# Nanobody mutations against a type 11 methyltransferase

The target is a type 11 methyltransferase, or possibly one domain of it. The site lies near the C-terminus of this sequence, where a helix leads through a short loop into a strand. The binder is a 125-residue nanobody, numbered sequentially rather than by an antibody scheme.

Target sequence: MVEIFKTDISTEKEAKKVKRKLENLFPDYKINFDLEDCDNILRLENNYIDISLVISVLTEHKIEWLGD

Starting nanobody: DVQLVESGGGLVQPGGSLRLSCAASGRTSSILITGWFRQAPGKAREFVVAITDSGVILDAVSLEGRFTISRDNAKNTVYLQINSLRPEDTAVYYCASILRGGIMAPKDADVYHYWGQGTLVTVSS

Predicted structure:
Amino acid sequence: MVEIFKTDISTEKEAKKVKRKLENLFPDYKINFDLEDCDNILRLENNYIDISLVISVLTEHKIEWLGD
Amino acid sequence: DVQLVESGGGLVQPGGSLRLSCAASGRTSSILITGWFRQAPGKAREFVVAITDSGVILDAVSLEGRFTISRDNAKNTVYLQINSLRPEDTAVYYCASILRGGIMAPKDADVYHYWGQGTLVTVSS
Repeated sequence: MVEIFKTDISTEKEAKKVKRKLENLFPDYKINFDLEDCDNILRLENNYIDISLVISVLTEHKIEWLGD
Repeated sequence: DVQLVESGGGLVQPGGSLRLSCAASGRTSSILITGWFRQAPGKAREFVVAITDSGVILDAVSLEGRFTISRDNAKNTVYLQINSLRPEDTAVYYCASILRGGIMAPKDADVYHYWGQGTLVTVSS
């Protein structure tokens, strides 16, 4: 399962910080940012992805979940 | 589409407690996030706390642990328990919702799709 988010996370410094937070909560997730995309894409991959818990890590940011 | 109705406000003495309710109707299955905001007279609207449709609490900025959010999915109702009330808690309390497909920024009032009319909480000494 892959989930895609548009984010306002536009710097490598902040992306690394957020990625570390997500890795700590979700050690089995494959987590990648694509900051070359104008929407600053966050990609999560795992057998199961808990959208509510992901949102709870990112409350200081504006994110849009594209997976519906 | 979605209607939100707050209730449970009233006049209380300092140290008292209230439980506010946010009853949702309409397309309630589309609600992803329900948030509580408050607005004191002459001040900007302030984020209090939010909860997801699955019950995950979002950015519980602790007002010294005095505010607790919960939900009853069978009744499509979100509750805000406010304990140890102080005069500075006097405000109109609003519930609001972000639907699926919206921007998930629970502290930002501008991204919320629907709002209740508010319920007044007055804390007098």

The nanobody's CDR2 lies along the target helix around Ser52 and Ile55, while CDR3 covers the target's loop and strand from Thr59 to Trp65. None of these binders has been made or assayed; all structures and binding effects are predictions. Each mutant is built on and compared with the current lead, initially the starting nanobody. All mutations are in the binder.

## 1. Leu32Pro/Gly102Pro/Pro106Ile

Leu32 in CDR1 grazes target Ile55. In CDR3, Gly102 brushes target Ile63 and Glu64, and Pro106 rests on target Thr59. Predicted affinity decreases sharply, and no reliable complex emerges. Adding two prolines and removing another may reshape both loops, though no single mutation can be blamed.

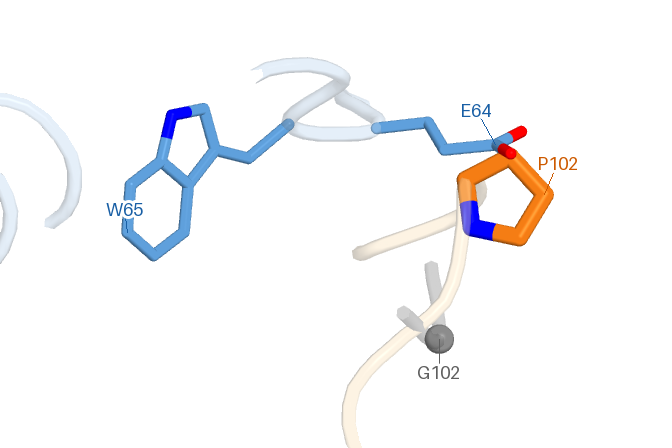
Gly102Pro is overlaid on the earlier pose near target Glu64 and Trp65, with the old side chain gray, the new one orange and target residues blue. Only one of the repeated predictions is pictured each time, with dashes for its possible hydrogen bonds; the discussion ignores those that don't recur across predictions.

## 2. Asp53Asn/Val56Ile/Ile103Val

Asp53 lightly touches target Ser52, Val56 sits against target Ser52 and Leu53, and Ile103 leans on target Lys62. Together the mutations are expected to hurt. All three positions keep their partners and binder Arg100 gains packing on target Trp65, so the contacts do not explain the decline.

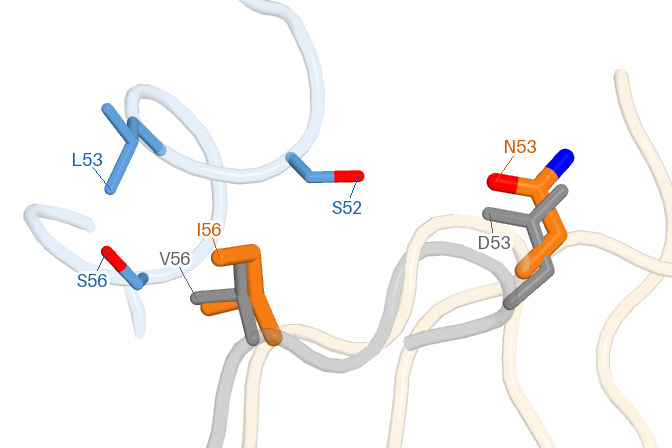
Val56Ile and Asp53Asn are shown with target Ser52, Leu53 and Ser56.

## 3. Ser54Ile

Ser54 in CDR2 hydrogen-bonds to target Ser52. The modelled interaction gets much weaker with isoleucine, and the binder's placement becomes uncertain. Isoleucine has no hydroxyl to make that bond, and its branched bulk probably fits poorly in this polar spot.

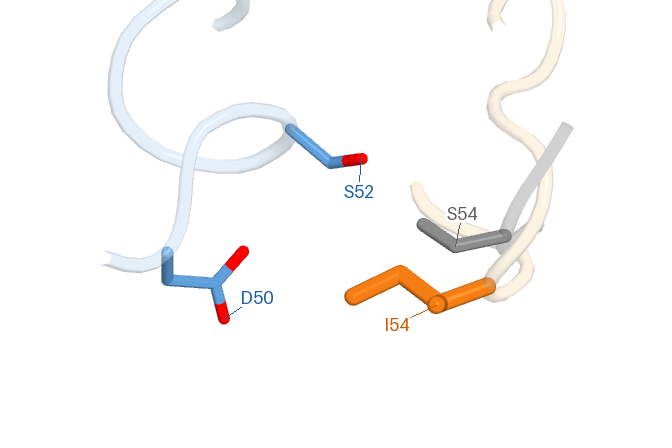
Ser54Ile appears beside target Asp50 and Ser52.

## 4. Leu32Ile/Gly102Asn

Leu32 only just reaches target Ile55, and Gly102 skims target Ile63 and Glu64. Computed binding goes up, making this mutant the current lead.

Ile32 packs against target Ile55 and Trp65, while Asn102 stays peripheral. Binder Lys107 adds packing on target Glu60, and binder Met104 loses target Phe5 and Glu64. Better cover of the hydrophobic patch could contribute, but this mutant cannot separate the two mutations.

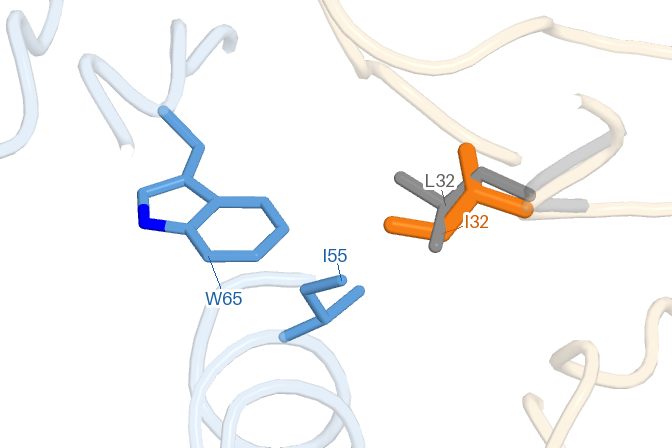
Leu32Ile is shown with target Ile55 and Trp65.

## 5. Thr52Lys/Gly101Lys/Asp108Gln

Binder Thr52 packs against and hydrogen-bonds to target Ser52, Gly101 grazes target Glu64, and Asp108 forms a salt bridge with target Lys62. The combination is predicted to be very harmful and yields no dependable pose. Long lysines may crowd the places of two small residues, and glutamine lacks the charge for a salt bridge.

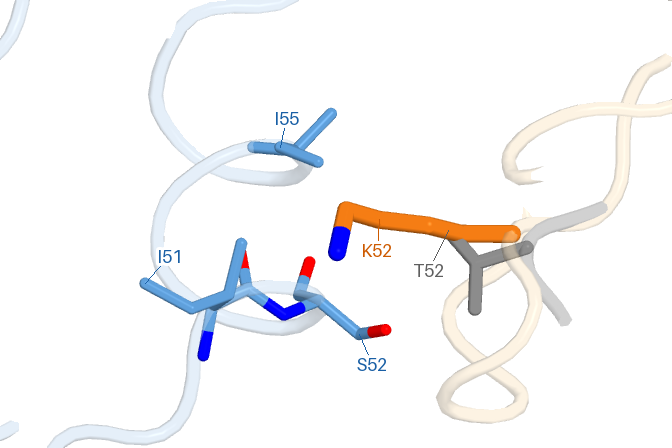
Thr52Lys is laid onto the earlier pose near target Ile51, Ser52 and Ile55.

## 6. Ala105Tyr

Ala105 in CDR3 contacts only target Lys62. With tyrosine, predicted affinity increases, and this mutant becomes the current lead.

Tyr105 spreads across target Thr59, Glu60, His61 and Lys62. The broad ring likely covers loop surface that a methyl group cannot reach. That appears to outweigh losing binder Lys107's packing on target Glu60 and binder Asp108's salt bridge to target Lys62.

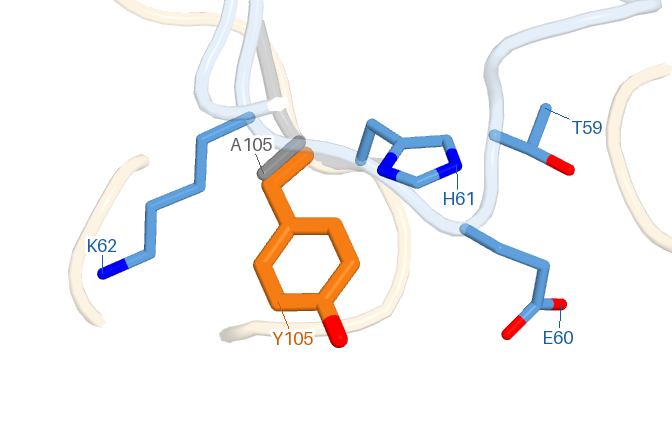
Ala105Tyr is shown with target Thr59, Glu60, His61 and Lys62.

## 7. Asn102Gly

Asn102 has only glancing contact with target Ile63 and Glu64. Restoring glycine makes the modelled interaction weaker. Gly102 is equally peripheral and binder Asp108 regains its salt bridge, but binder Ile32 no longer packs on target Ile55. In this background, asparagine may help indirectly by positioning the loops.

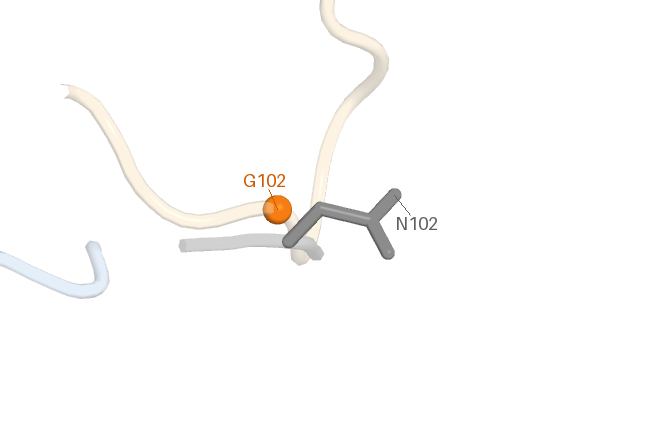
Asn102Gly is shown with no target residue close enough to draw.

## 8. Gly101Pro/Tyr105Arg

Gly101 brushes target Glu64, and Tyr105 covers the target loop from Thr59 to Lys62. Computed binding goes down steeply, with no trustworthy placement of the binder. Proline may restrict the CDR3 backbone, and arginine exchanges the aromatic ring for a positive charge near target Lys62. Either could be responsible.

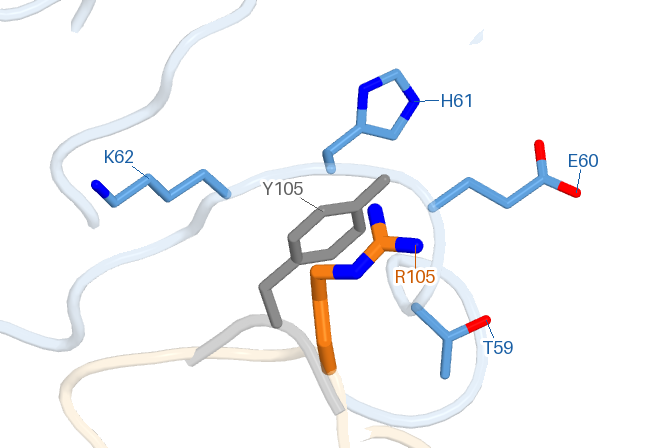
Tyr105Arg appears with target Thr59, Glu60, His61 and Lys62.

## 9. Val56Ile/Asp59Glu

Val56 rests on target Ser52 and Leu53. Binder Asp59 packs on target Thr59, close to the like charge of target Glu60. The pair is expected to hurt considerably.

Ile56 keeps the same partners, Glu59 makes no lasting contact, and binder Arg100 settles on target Trp65. The cause is unclear: Val56Ile also occurs in mutant 2, but is never tried alone.

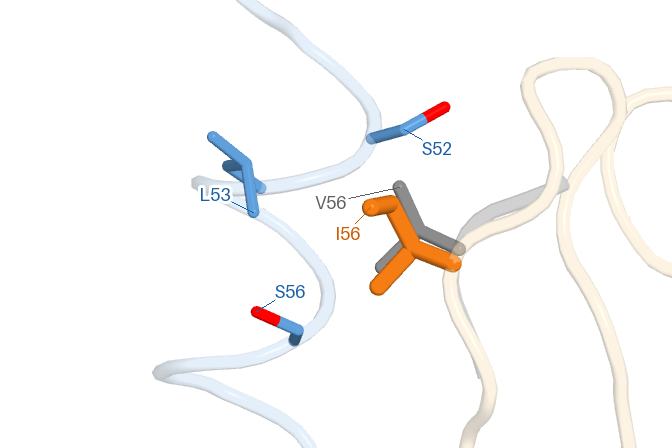
Val56Ile is shown against target Ser52, Leu53 and Ser56.

## 10. Ile32Val/Leu58Pro/Arg100Lys

Ile32 packs on target Ile55 and Trp65, Leu58 lies across target Ile55, Ser56 and Thr59, and Arg100 grazes target Trp65. The modelled interaction gets far weaker.

Val32 hardly reaches target Ile55 and Pro58 loses steady contact, although Lys100 packs on target Trp65 and binder Ile33 meets target Ile55. CDR2 rearranges: Thr52 now hydrogen-bonds to the backbone of target Ser52, Ser54 switches to target Asp50, and Val56 leaves target Ser52. Losing leucine's packing on the helix is a plausible contributor.

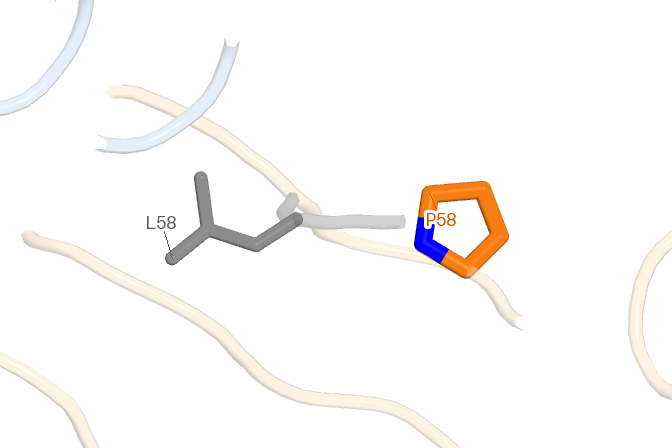
Leu58Pro is shown with the old binder laid onto the new pose and no target residue near enough to draw.

## 11. Asn102Gly/Met104Ile/His113Asn

Asn102 skims target Ile63 and Glu64, and His113 has no stable contact. Met104 packs on target Ile55, Ile63 and Trp65, and its backbone hydrogen-bonds to that of target Ile63. The combination is predicted to be helpful and becomes the current lead.

Ile104 keeps the backbone bond and both target isoleucines, but not Trp65. Gly102 stays marginal and Asn113 makes no steady contact. Binder Asp108 recovers its salt bridge, while binder Ile32 loses its packing. Since Asn102Gly alone is predicted to hurt, the gain probably involves the other mutations. Isoleucine's β-branching may favor the extended backbone that pairs with the target strand.

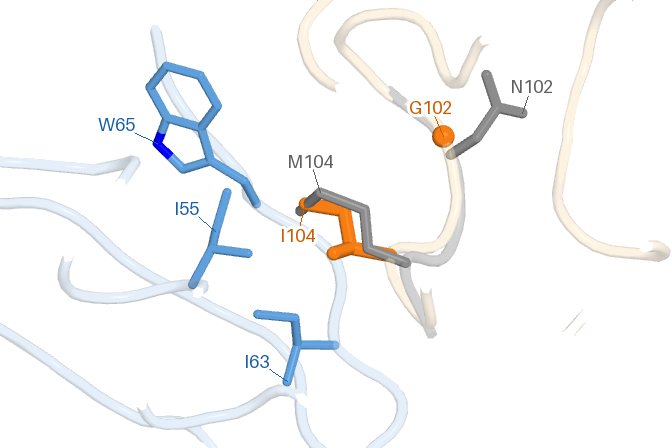
Met104Ile and Asn102Gly are shown with target Ile55, Ile63 and Trp65.

## 12. Arg100Pro

In the current lead, Arg100 packs against target Trp65. Proline is predicted to be harmless, with essentially no change, and the current lead is kept. Pro100 makes no steady contact and binder Asp108 loses its salt bridge, suggesting that neither interaction is essential.

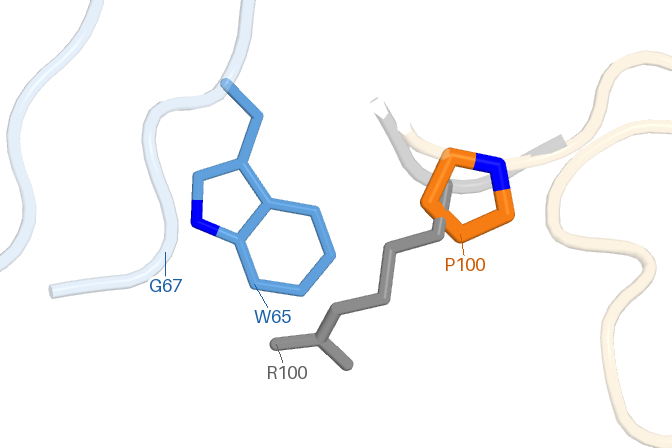
Arg100Pro appears near target Trp65 and Gly67.

## 13. Ile104Val

Ile104 contacts target Ile55 and Ile63 and shares a backbone hydrogen bond with the latter. Predicted affinity decreases with valine. Val104 retains both interactions with target Ile63 but no longer packs on target Ile55. Valine is also β-branched but one carbon shorter, so reach across to the helix seems to matter.

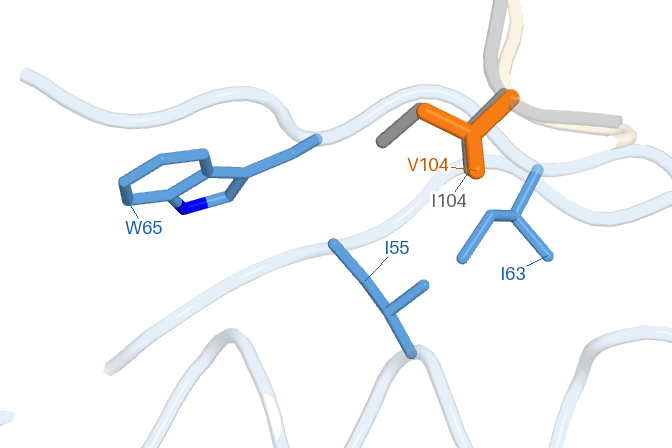
Ile104Val is shown with target Ile55, Ile63 and Trp65.

## 14. Asp53Glu/Asp59Ala

Asp53 grazes target Ser52, while binder Asp59 now packs on and hydrogen-bonds to target Thr59. Computed binding stays about level, and the mutations are not carried forward. Glu53 remains marginal and Ala59 has no lasting contact. The bond to target Thr59 may be worth little, or removing a negative charge near target Glu60 may offset its loss.

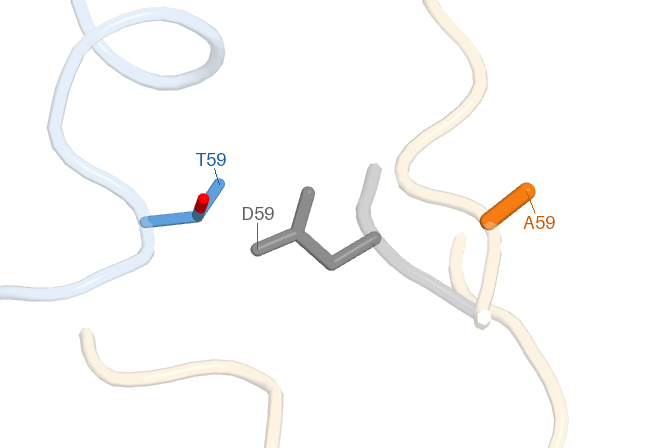
Asp59Ala appears beside target Thr59.

## 15. Ile32Glu/Arg100Ile/Ile103Tyr

Ile32 lightly touches target Trp65, Arg100 packs on it, and Ile103 leans on target Lys62. This set is expected to hurt badly.

Glu32 packs on target Trp65 and Tyr103 spans target Lys62 and Glu64, while Ile100 loses contact and binder Asp108's salt bridge breaks. Mutant 12 tolerates similar losses, so the charge beside the hydrophobic patch or the bulkier residue at 103 is a likelier cause.

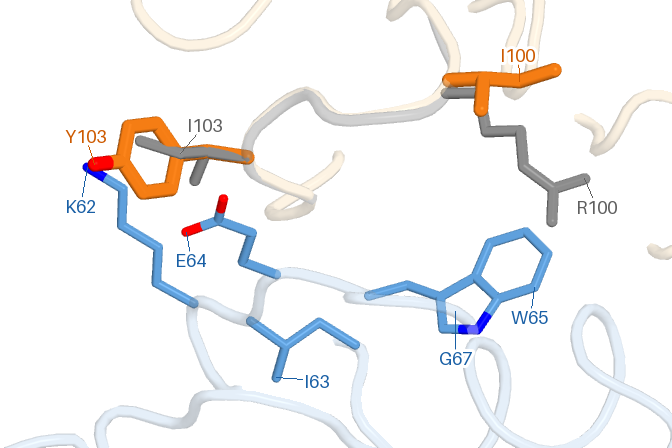
Ile103Tyr and Arg100Ile are shown with target Lys62, Glu64 and Trp65.

## 16. Gly102Asn/Ile104Ala/Tyr105Leu

Gly102 brushes target Ile63 and Glu64, Ile104 packs on target Ile55 and Ile63, and Tyr105 covers the target loop. Computed binding goes down sharply, and no convincing complex is found. Shrinking two neighboring anchors probably removes too much packing, though the individual effects are unresolved.

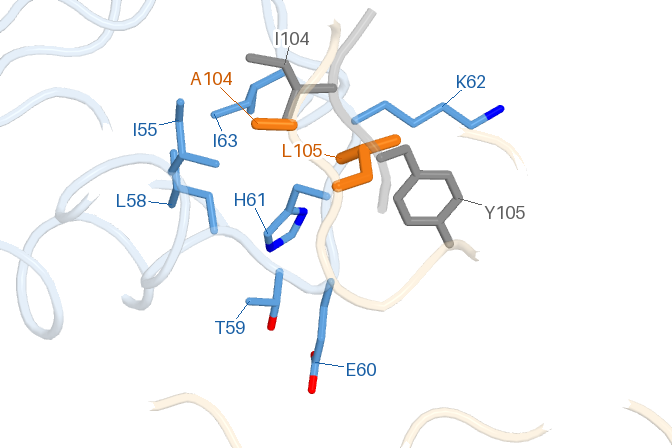
Tyr105Leu and Ile104Ala are shown with target Ile55, the Thr59 to Lys62 loop and Ile63.

## The resulting design

Mutant 11 is the best overall, carrying Leu32Ile/Met104Ile/Ala105Tyr/His113Asn relative to the start. Its predicted binding is much stronger than the starting nanobody's, and its interface is modelled with confidence.

Final nanobody: DVQLVESGGGLVQPGGSLRLSCAASGRTSSIIITGWFRQAPGKAREFVVAITDSGVILDAVSLEGRFTISRDNAKNTVYLQINSLRPEDTAVYYCASILRGGIIYPKDADVYNYWGQGTLVTVSS

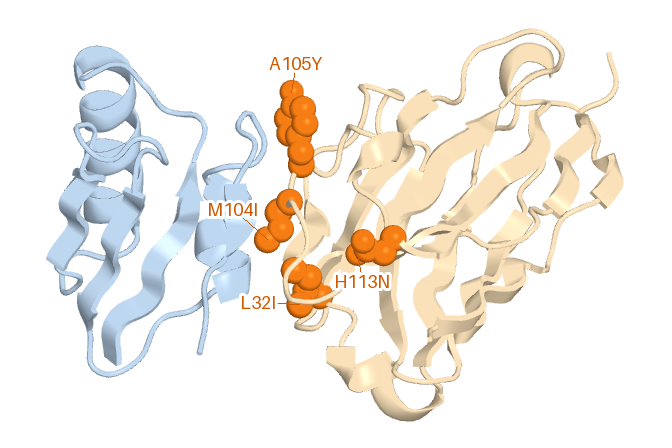
The final complex has the target in pale blue, the binder in pale orange and the side chains that differ from the start as orange spheres.

## What the predictions favor

In CDR3, the predictions favor an aromatic residue at 105 to cover the target loop. Position 104 needs a hydrophobic side chain long enough to reach target Ile55 while its backbone pairs with target Ile63. Isoleucine and tyrosine fill these roles in the best design, with Ile103 against target Lys62.

In CDR2, the favored arrangement keeps small hydroxyl side chains at 52 and 54 for target Ser52, with Val56 and Leu58 along the helix. Only position 54 is examined alone. Arg100 and Asp108's salt bridge look dispensable, as may be the contacts of binder Asp59.

The clearest things to avoid are a bulky hydrophobe at 54 and a shortened side chain at 104. Prolines at 32, 58, 101 or 102, lysines at 52 or 101, and glutamate at 32 warrant caution, although each appears only in combination with other mutations.